# Interface edits in a minibinder against DinB

The target was the bacterial damage-inducible protein DinB, possibly a single domain of it: MPSLAQLLLTELDQEMPGTRRTLERVPEGRDDWKPHEKSMPLGYLAGLVATMPGWIVSMIAEDQLDLAAPGRYQTRAFGTSAELVRAFDQAVRDARAAIQGASDERLVTTSWRLMMNDQVLSKQSRYEAVRVSALNHRYHHRAQLTIYLRLHEKPVPSLYGPSADEAYPGA

The starting design was an 85-residue minibinder: GHHHKEVLKTEEVKFHNRRGQFVVVTAELVKEGDKRYADVRIRIKDDDNDSDDFDEEITGKVSPSEDKDGLAWMVLFIVFHIKQQ

Backbone model:
């Protein structure tokens, strides 16, 4: 039976190339643009997609993250696609290293906490945090980002099948 | 001392978490002198016909992202994590 770490590493290998292609195509100079007053601006959304793999490091190697003092986990805009991709590549390398060092026992039986000051906002197993908050949540935002690419006339990558701009890999 | 505190924007979201508790997240983007921060308040109660009082309150000051509209997205991020509870 493969370990949970091995399953997560396989998932990164399957999913991160398409995310990288999405980030490469983010237009410059449009960070403040949004499709609706209630939507995320492009720069923040792209930054969230690029940096969320880095949260895996906290979820596996640290006990908690304090939103009142998030440090290097602060979400931000990056300004250019090159900076987004650079941040993403580093986040993925760091996430891989953390996953490689994680046992099934640590992932399933110990907890990670999101804090505000000394108060707990959420507590979940490390596996659930990685699964839901880092991976599922990022795929959701990646989907939103591909819509922003379309609206800026940028090619949308083939992720799970062809797009109007790109045949599915292996076709 | 006396200082001017200006509320620039308020965001509030109400929802139920996975355990069925009623949750209200309120954030105010505040300018105080040359400082800018979000005052965040999270109130939680069981929605089982007890008192209208909230059972738990969590507060804190959080720096929003450099994005001018970062308050709404910070609130949504907080909501996402709490909703998993």

The site spanned helices, strands and loops of DinB. Strands 3 and 4 of the starting binder lay against target residues M116, N117, Q119 and L121, with binder V62 also reaching target loop residue L67. Along the binder's helix, D69 formed a salt bridge with target K34, W73 rested on the target's S39 to P41 stretch and Y44, F77 met target W55 and L67, and F80 covered target V132, S133 and H137.

All structures and binding outcomes here were computed, and none was measured. Each variant carried one edit to the running best and was compared with it.

## M74L

Replacing M74 in the binder's helix with leucine gave a predicted binder about as good as the start. Neither side chain kept a consistent contact with DinB, which may be why exchanging one hydrophobic residue for another mattered little. Elsewhere, binder S65 lost its contact with target Y44. The edit was not kept.

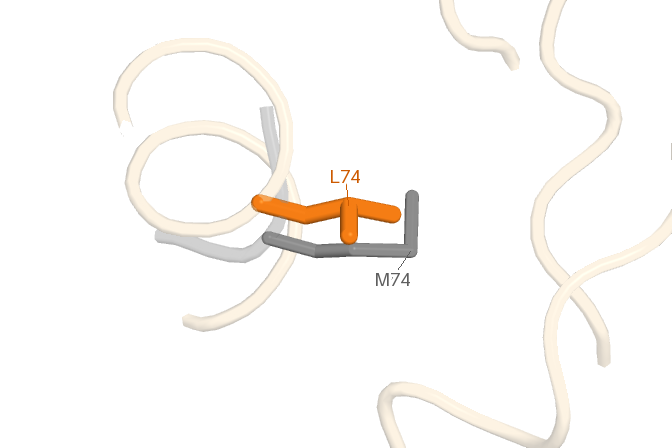
M74L is shown with the old side chain in gray and the new in orange, while target residues, otherwise blue, are too distant to be drawn. Dashes in these pictures mark polar contacts in a single prediction; the discussion ignores those that don't recur across predictions.

## Q85I

Q85I, at the binder's C-terminus, made a poorer predicted binder and was discarded. The glutamine had rested against target S122 and formed a hydrogen bond to the backbone of target K123. Isoleucine has no polar side-chain group to offer a strand's backbone, so losing that bond is a plausible cause. The variant could not be placed reliably on the target, however, and its contacts remained unknown.

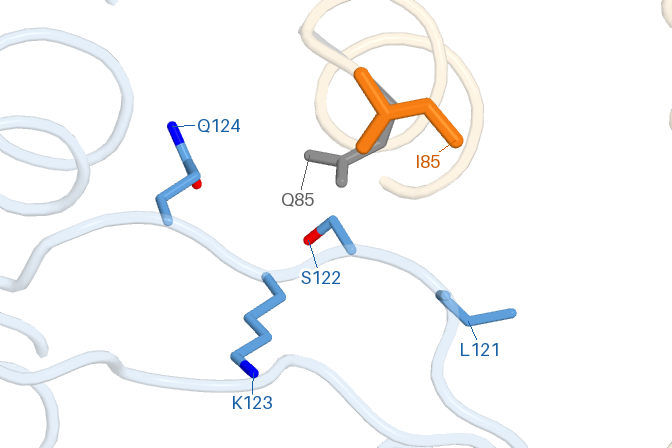
Binder edit Q85I is shown beside target L121, S122, K123 and Q124.

## G60Q

With G60Q in strand 4, the design was a poorer predicted binder than the start, which remained the running best. The glycine had only grazed target M116 and N117, and the variant yielded no trustworthy model of the complex. Glycine may let the binder's strand approach the target where a side chain would not fit.

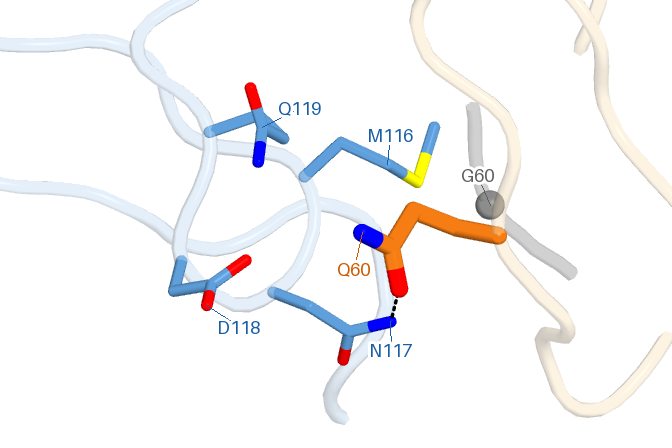
Binder edit G60Q is shown with target M116, N117, D118 and Q119.

## G60F

G60F produced a poorer predicted binder and was dropped. In place of glycine's light contact with target M116 and N117, there was no dependable arrangement to inspect. Since a polar amide and an aromatic ring both fared worse here, the problem was probably bulk, or the loss of glycine's backbone freedom, more than polarity.

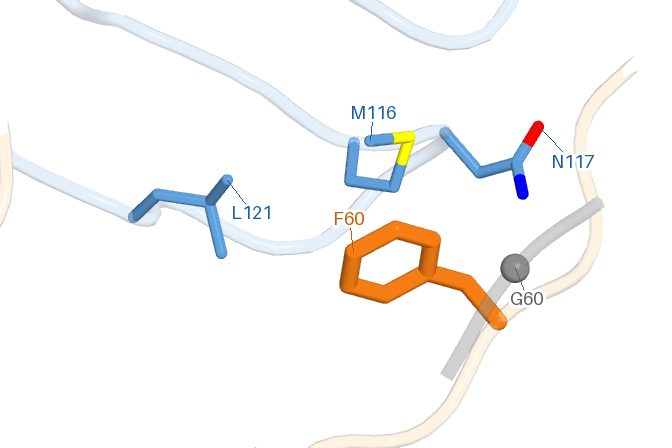
Binder edit G60F is shown with target M116, N117 and L121.

## K61Y

The strand 4 variant K61Y was a comparable predicted binder to the start. The lysine had brushed target A68 and N117, whereas the tyrosine lay against both and had a backbone hydrogen bond with N117. Binder S63 also gained a backbone-to-backbone hydrogen bond with target L67 and a contact with target P70. The contacts did not explain why these additions brought no benefit, and K61 stayed.

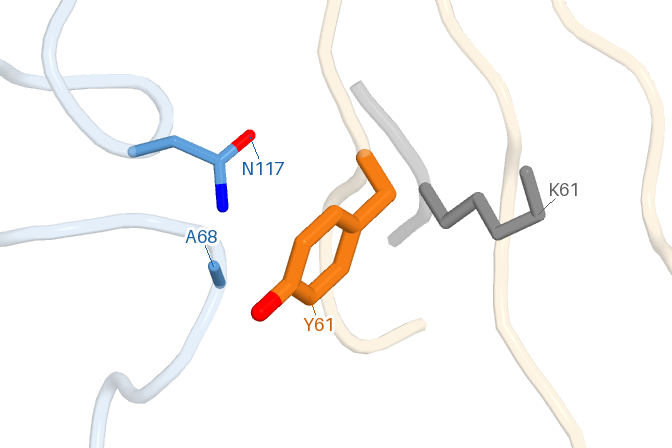
Binder edit K61Y is shown next to target A68 and N117.

## E57Q

E57Q, also in strand 4, left the design neither a better nor a poorer predicted binder. Glutamate and glutamine each made only glancing contact with target Q119. The edit removed a charge while preserving shape, suggesting that the charge contributed little. It was not carried forward.

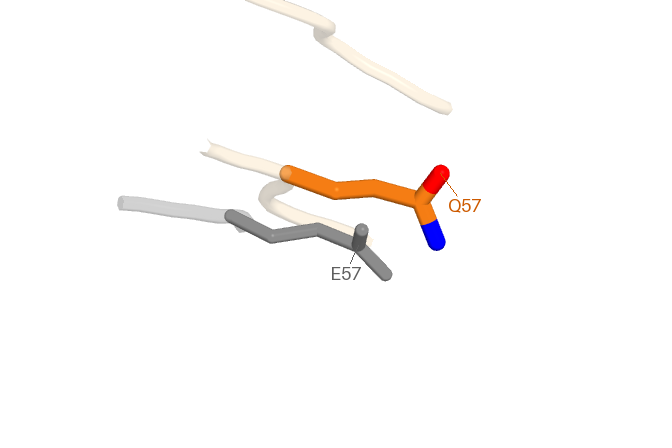
Binder edit E57Q is shown with no target residue near enough to draw.

## V62F

A poorer predicted binder resulted from V62F in strand 4. The valine had sat against target L67 and M116, two hydrophobic side chains well suited to its small, branched shape. With phenylalanine the binder's placement became uncertain, perhaps because the ring was too large for that space. The start remained the running best.

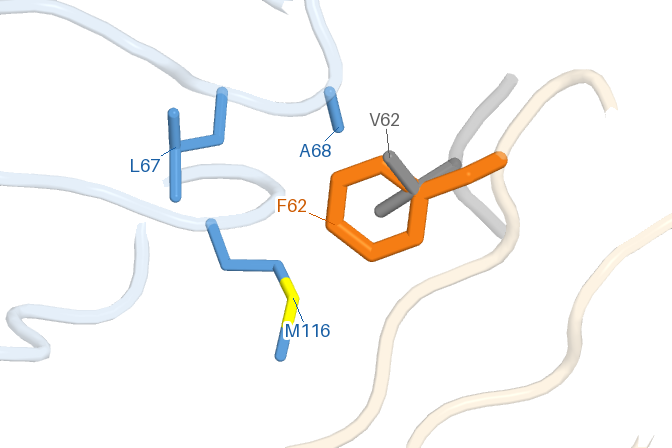
Binder edit V62F is shown among target L67, A68 and M116.

## H81F

H81F, in the binder's helix, gave a far better predicted binder and became the running best. The histidine had contacted target L114, while the phenylalanine also reached W112 on a target strand and S133 on a target helix. A larger, nonpolar ring probably suited the surface formed by tryptophan and leucine better than histidine, whose ring nitrogens are costly to bury without hydrogen-bond partners.

The interface shifted elsewhere too. Binder E57 gained a backbone hydrogen bond with target Q119, binder V62 met target Y73, and binder Q85 gained a hydrogen bond to target S122. Contacts from binder S65 to target Y44 and from binder F77 to target L67 were lost.

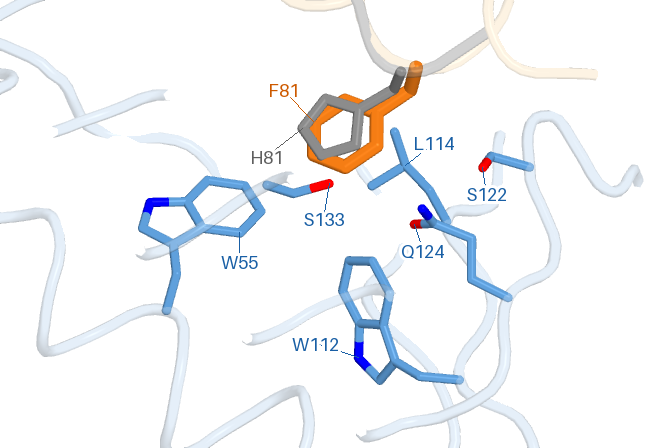
Binder edit H81F is shown with target W55, W112, L114, S122, Q124 and S133.

## M74L on the H81F design

Made alongside F81, M74L yielded a better predicted binder and was carried forward. In this background both methionine and leucine lay against Y73 in a target loop. The partner did not change, so the gain may have come from leucine's shape or lower flexibility. The same edit had been neutral in the starting design, where this position had no lasting target contact, suggesting that its value depended on how the helix was seated.

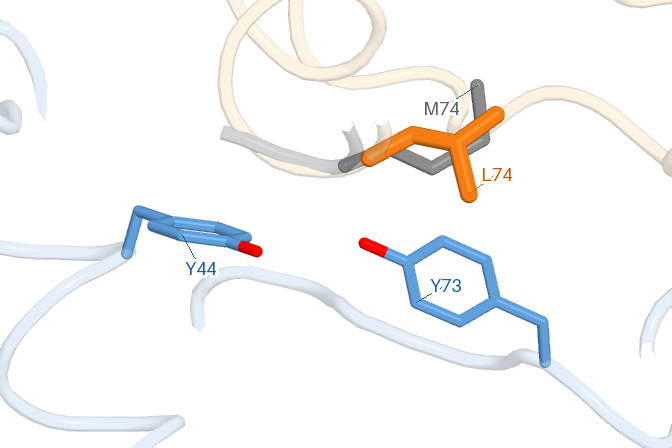
Binder edit M74L is shown near target Y44 and Y73.

## L74A

Trimming that leucine with L74A made a far poorer predicted binder. Where leucine had pressed against target Y73, alanine only skimmed target Y44 and Y73, and binder V62 lost its own contact with Y73. Alanine suits helices well, so the likelier cause was the missing hydrophobic bulk, which both methionine and leucine had supplied. L74 was retained.

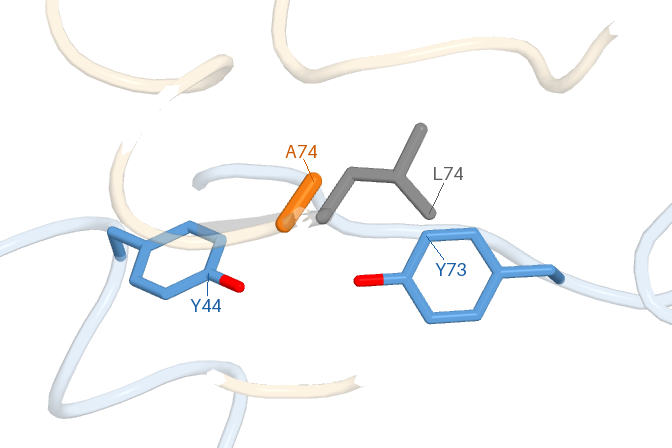
Binder edit L74A is shown near target Y44 and Y73.

## E57L

E57L in strand 4 gave a predicted binder on a par with the running best and was not kept. The glutamate had marginal contact with target Q119 in this comparison, while the leucine had a backbone hydrogen bond with it, and binder F81 gained contact with target M59. Such a bond needs no particular binder side chain and had also appeared with glutamate, consistent with this position accepting charged, polar and nonpolar residues alike.

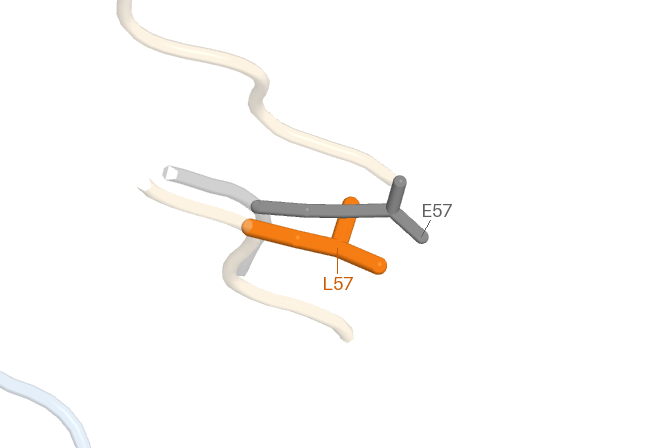
Binder edit E57L is shown without target residues, none being close enough.

## S65I

The S65I variant, altered in the loop before the binder's helix, was a better predicted binder. It became the running best, carrying H81F and M74L with it. Serine's hydrogen bond to the backbone of target T75 gave way to isoleucine's contact with target Y73. This probably extended the hydrophobic cluster that binder V62 and L74 formed around that ring.

Other changes may have contributed. Binder S63 gained a backbone-to-backbone hydrogen bond with target G71, binder D67 a hydrogen bond to target Y44, and binder F77 a contact with target L114. Binder W73 lost touch with target S39 and P41.

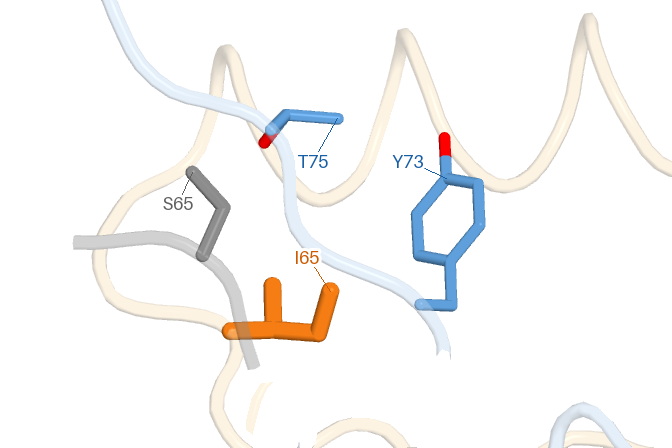
Binder edit S65I is shown with target Y73 and T75.

## W73N

W73N in the binder's helix made a roughly equivalent predicted binder and was not adopted. The asparagine preserved the tryptophan's contact with target M40, and both it and binder L74 gained backbone hydrogen bonds with target Y73. Either the large ring contributed little in this background or the new bonds offset its loss.

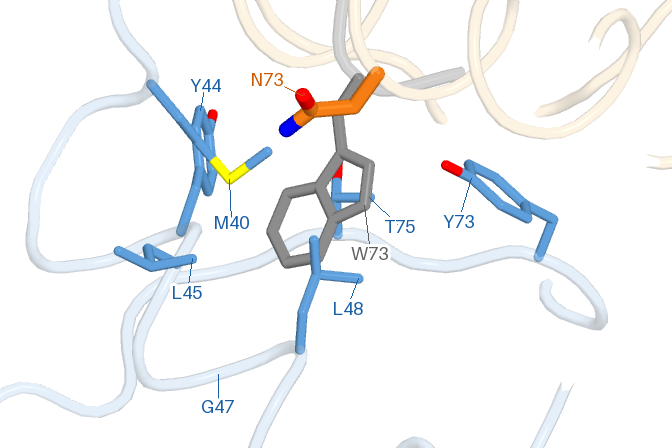
Binder edit W73N is shown with target M40, Y44, L45, G47, L48, Y73 and T75.

## L76E

After L76E in the helix, the design was much the same as a predicted binder. The leucine had no persistent target contact, and the glutamate only just reached target M40 and H141. Binder W73 also gained a hydrogen bond to target Y73 and a contact with target H141. The charge was probably tolerated because it lay at the rim of the interface. The running best kept L76.

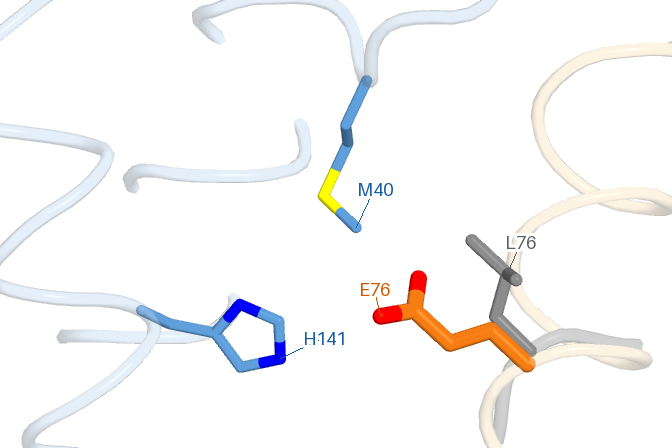
Binder edit L76E is shown near target M40 and H141.

## V40I

V40I in strand 3 produced a similar predicted binder and was set aside. Valine and isoleucine both rested on target M116. Both are hydrophobic, beta-branched residues that suit strands, and the extra carbon apparently fitted without adding anything useful.

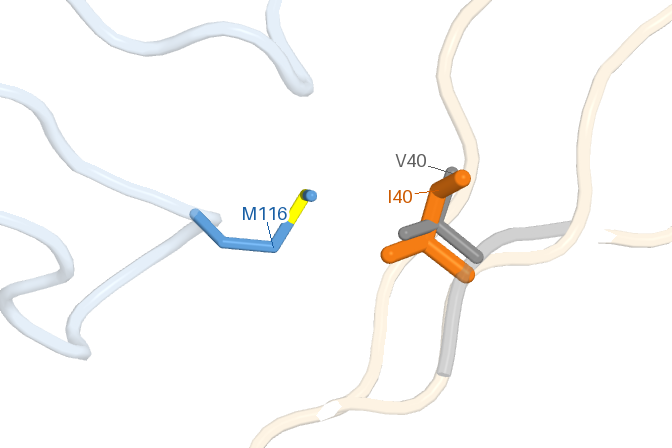
Binder edit V40I is shown beside target M116.

## L76M

As a predicted binder, the helix variant L76M was about level with the running best, which stayed in place. Neither leucine nor methionine engaged the target consistently. Together with L76E, this suggested that the side chain had little influence on the interface.

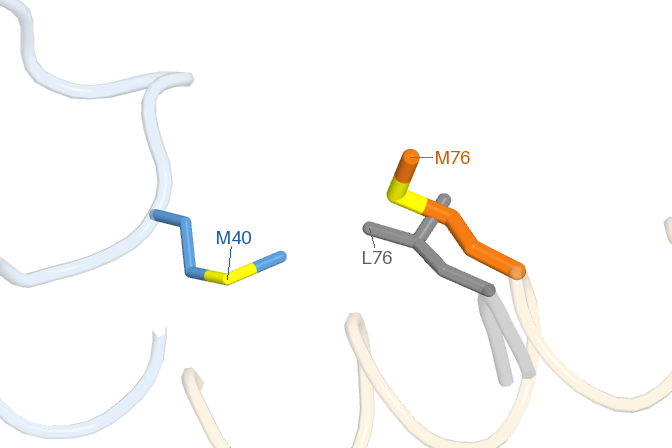
Binder edit L76M is shown with target M40.

## F81Y

F81Y in the helix gave neither a better nor a poorer predicted binder, and F81 was retained. The tyrosine kept the phenylalanine's contacts with target W112, L114, S122 and S133, but not the one with target M59. The shared six-membered ring was probably what distinguished these residues from histidine, with the hydroxyl tolerated but of no evident benefit.

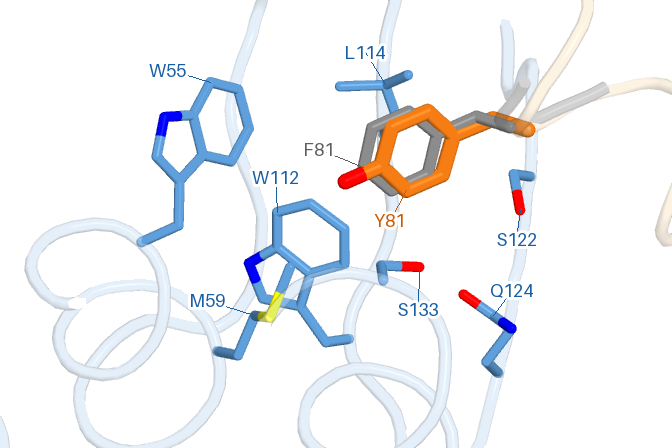
Binder edit F81Y is shown with target W55, M59, W112, L114, S122, Q124 and S133.

## S65I, M74L and H81F together

The overall best design carried S65I, M74L and H81F: GHHHKEVLKTEEVKFHNRRGQFVVVTAELVKEGDKRYADVRIRIKDDDNDSDDFDEEITGKVSPIEDKDGLAWLVLFIVFFIKQQ

It was a far better predicted binder than the start, and its interface was modelled with confidence.

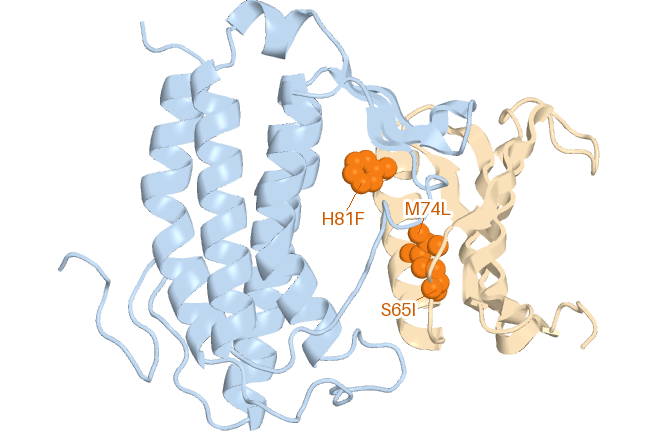
The final complex is shown with the target in pale blue, the binder in pale orange and the side chains changed by S65I, M74L and H81F as orange spheres.

## What DinB wants from a binder

The predictions favored a helix presenting aromatic side chains where the target's helices and strands meet. The clearest preference was for phenylalanine or tyrosine at binder position 81, against target W112, L114 and S133. Nearby, binder F77 contacted target W55, L67, Y73 and L114, binder I78 met target L67, and binder F80 covered target V132, S133 and H137. Those positions were never edited, so their importance was inferred from contacts alone.

The predictions also favored aliphatic side chains around target Y73, namely valine at binder position 62, isoleucine at 65 and leucine at 74. Along the target's strands, binder V40, I42 and I58 covered the hydrophobic patch of target M116 and L121, and glycine was preferred at binder position 60. Glutamine at binder position 85 supplied hydrogen bonds to target S122 and the K123 backbone. Salt bridges from binder R18 to target E128 and from binder D69 to target K34 were present but untested.

By these predictions, the binder changes to avoid were adding bulk at 60, placing a large ring at 62, shrinking 74 to alanine, returning to histidine at 81 and replacing the amide at 85 with isoleucine. Binder positions 40, 57, 61, 73 and 76 tolerated the edits tried but gained nothing in predicted binding, even when new contacts appeared.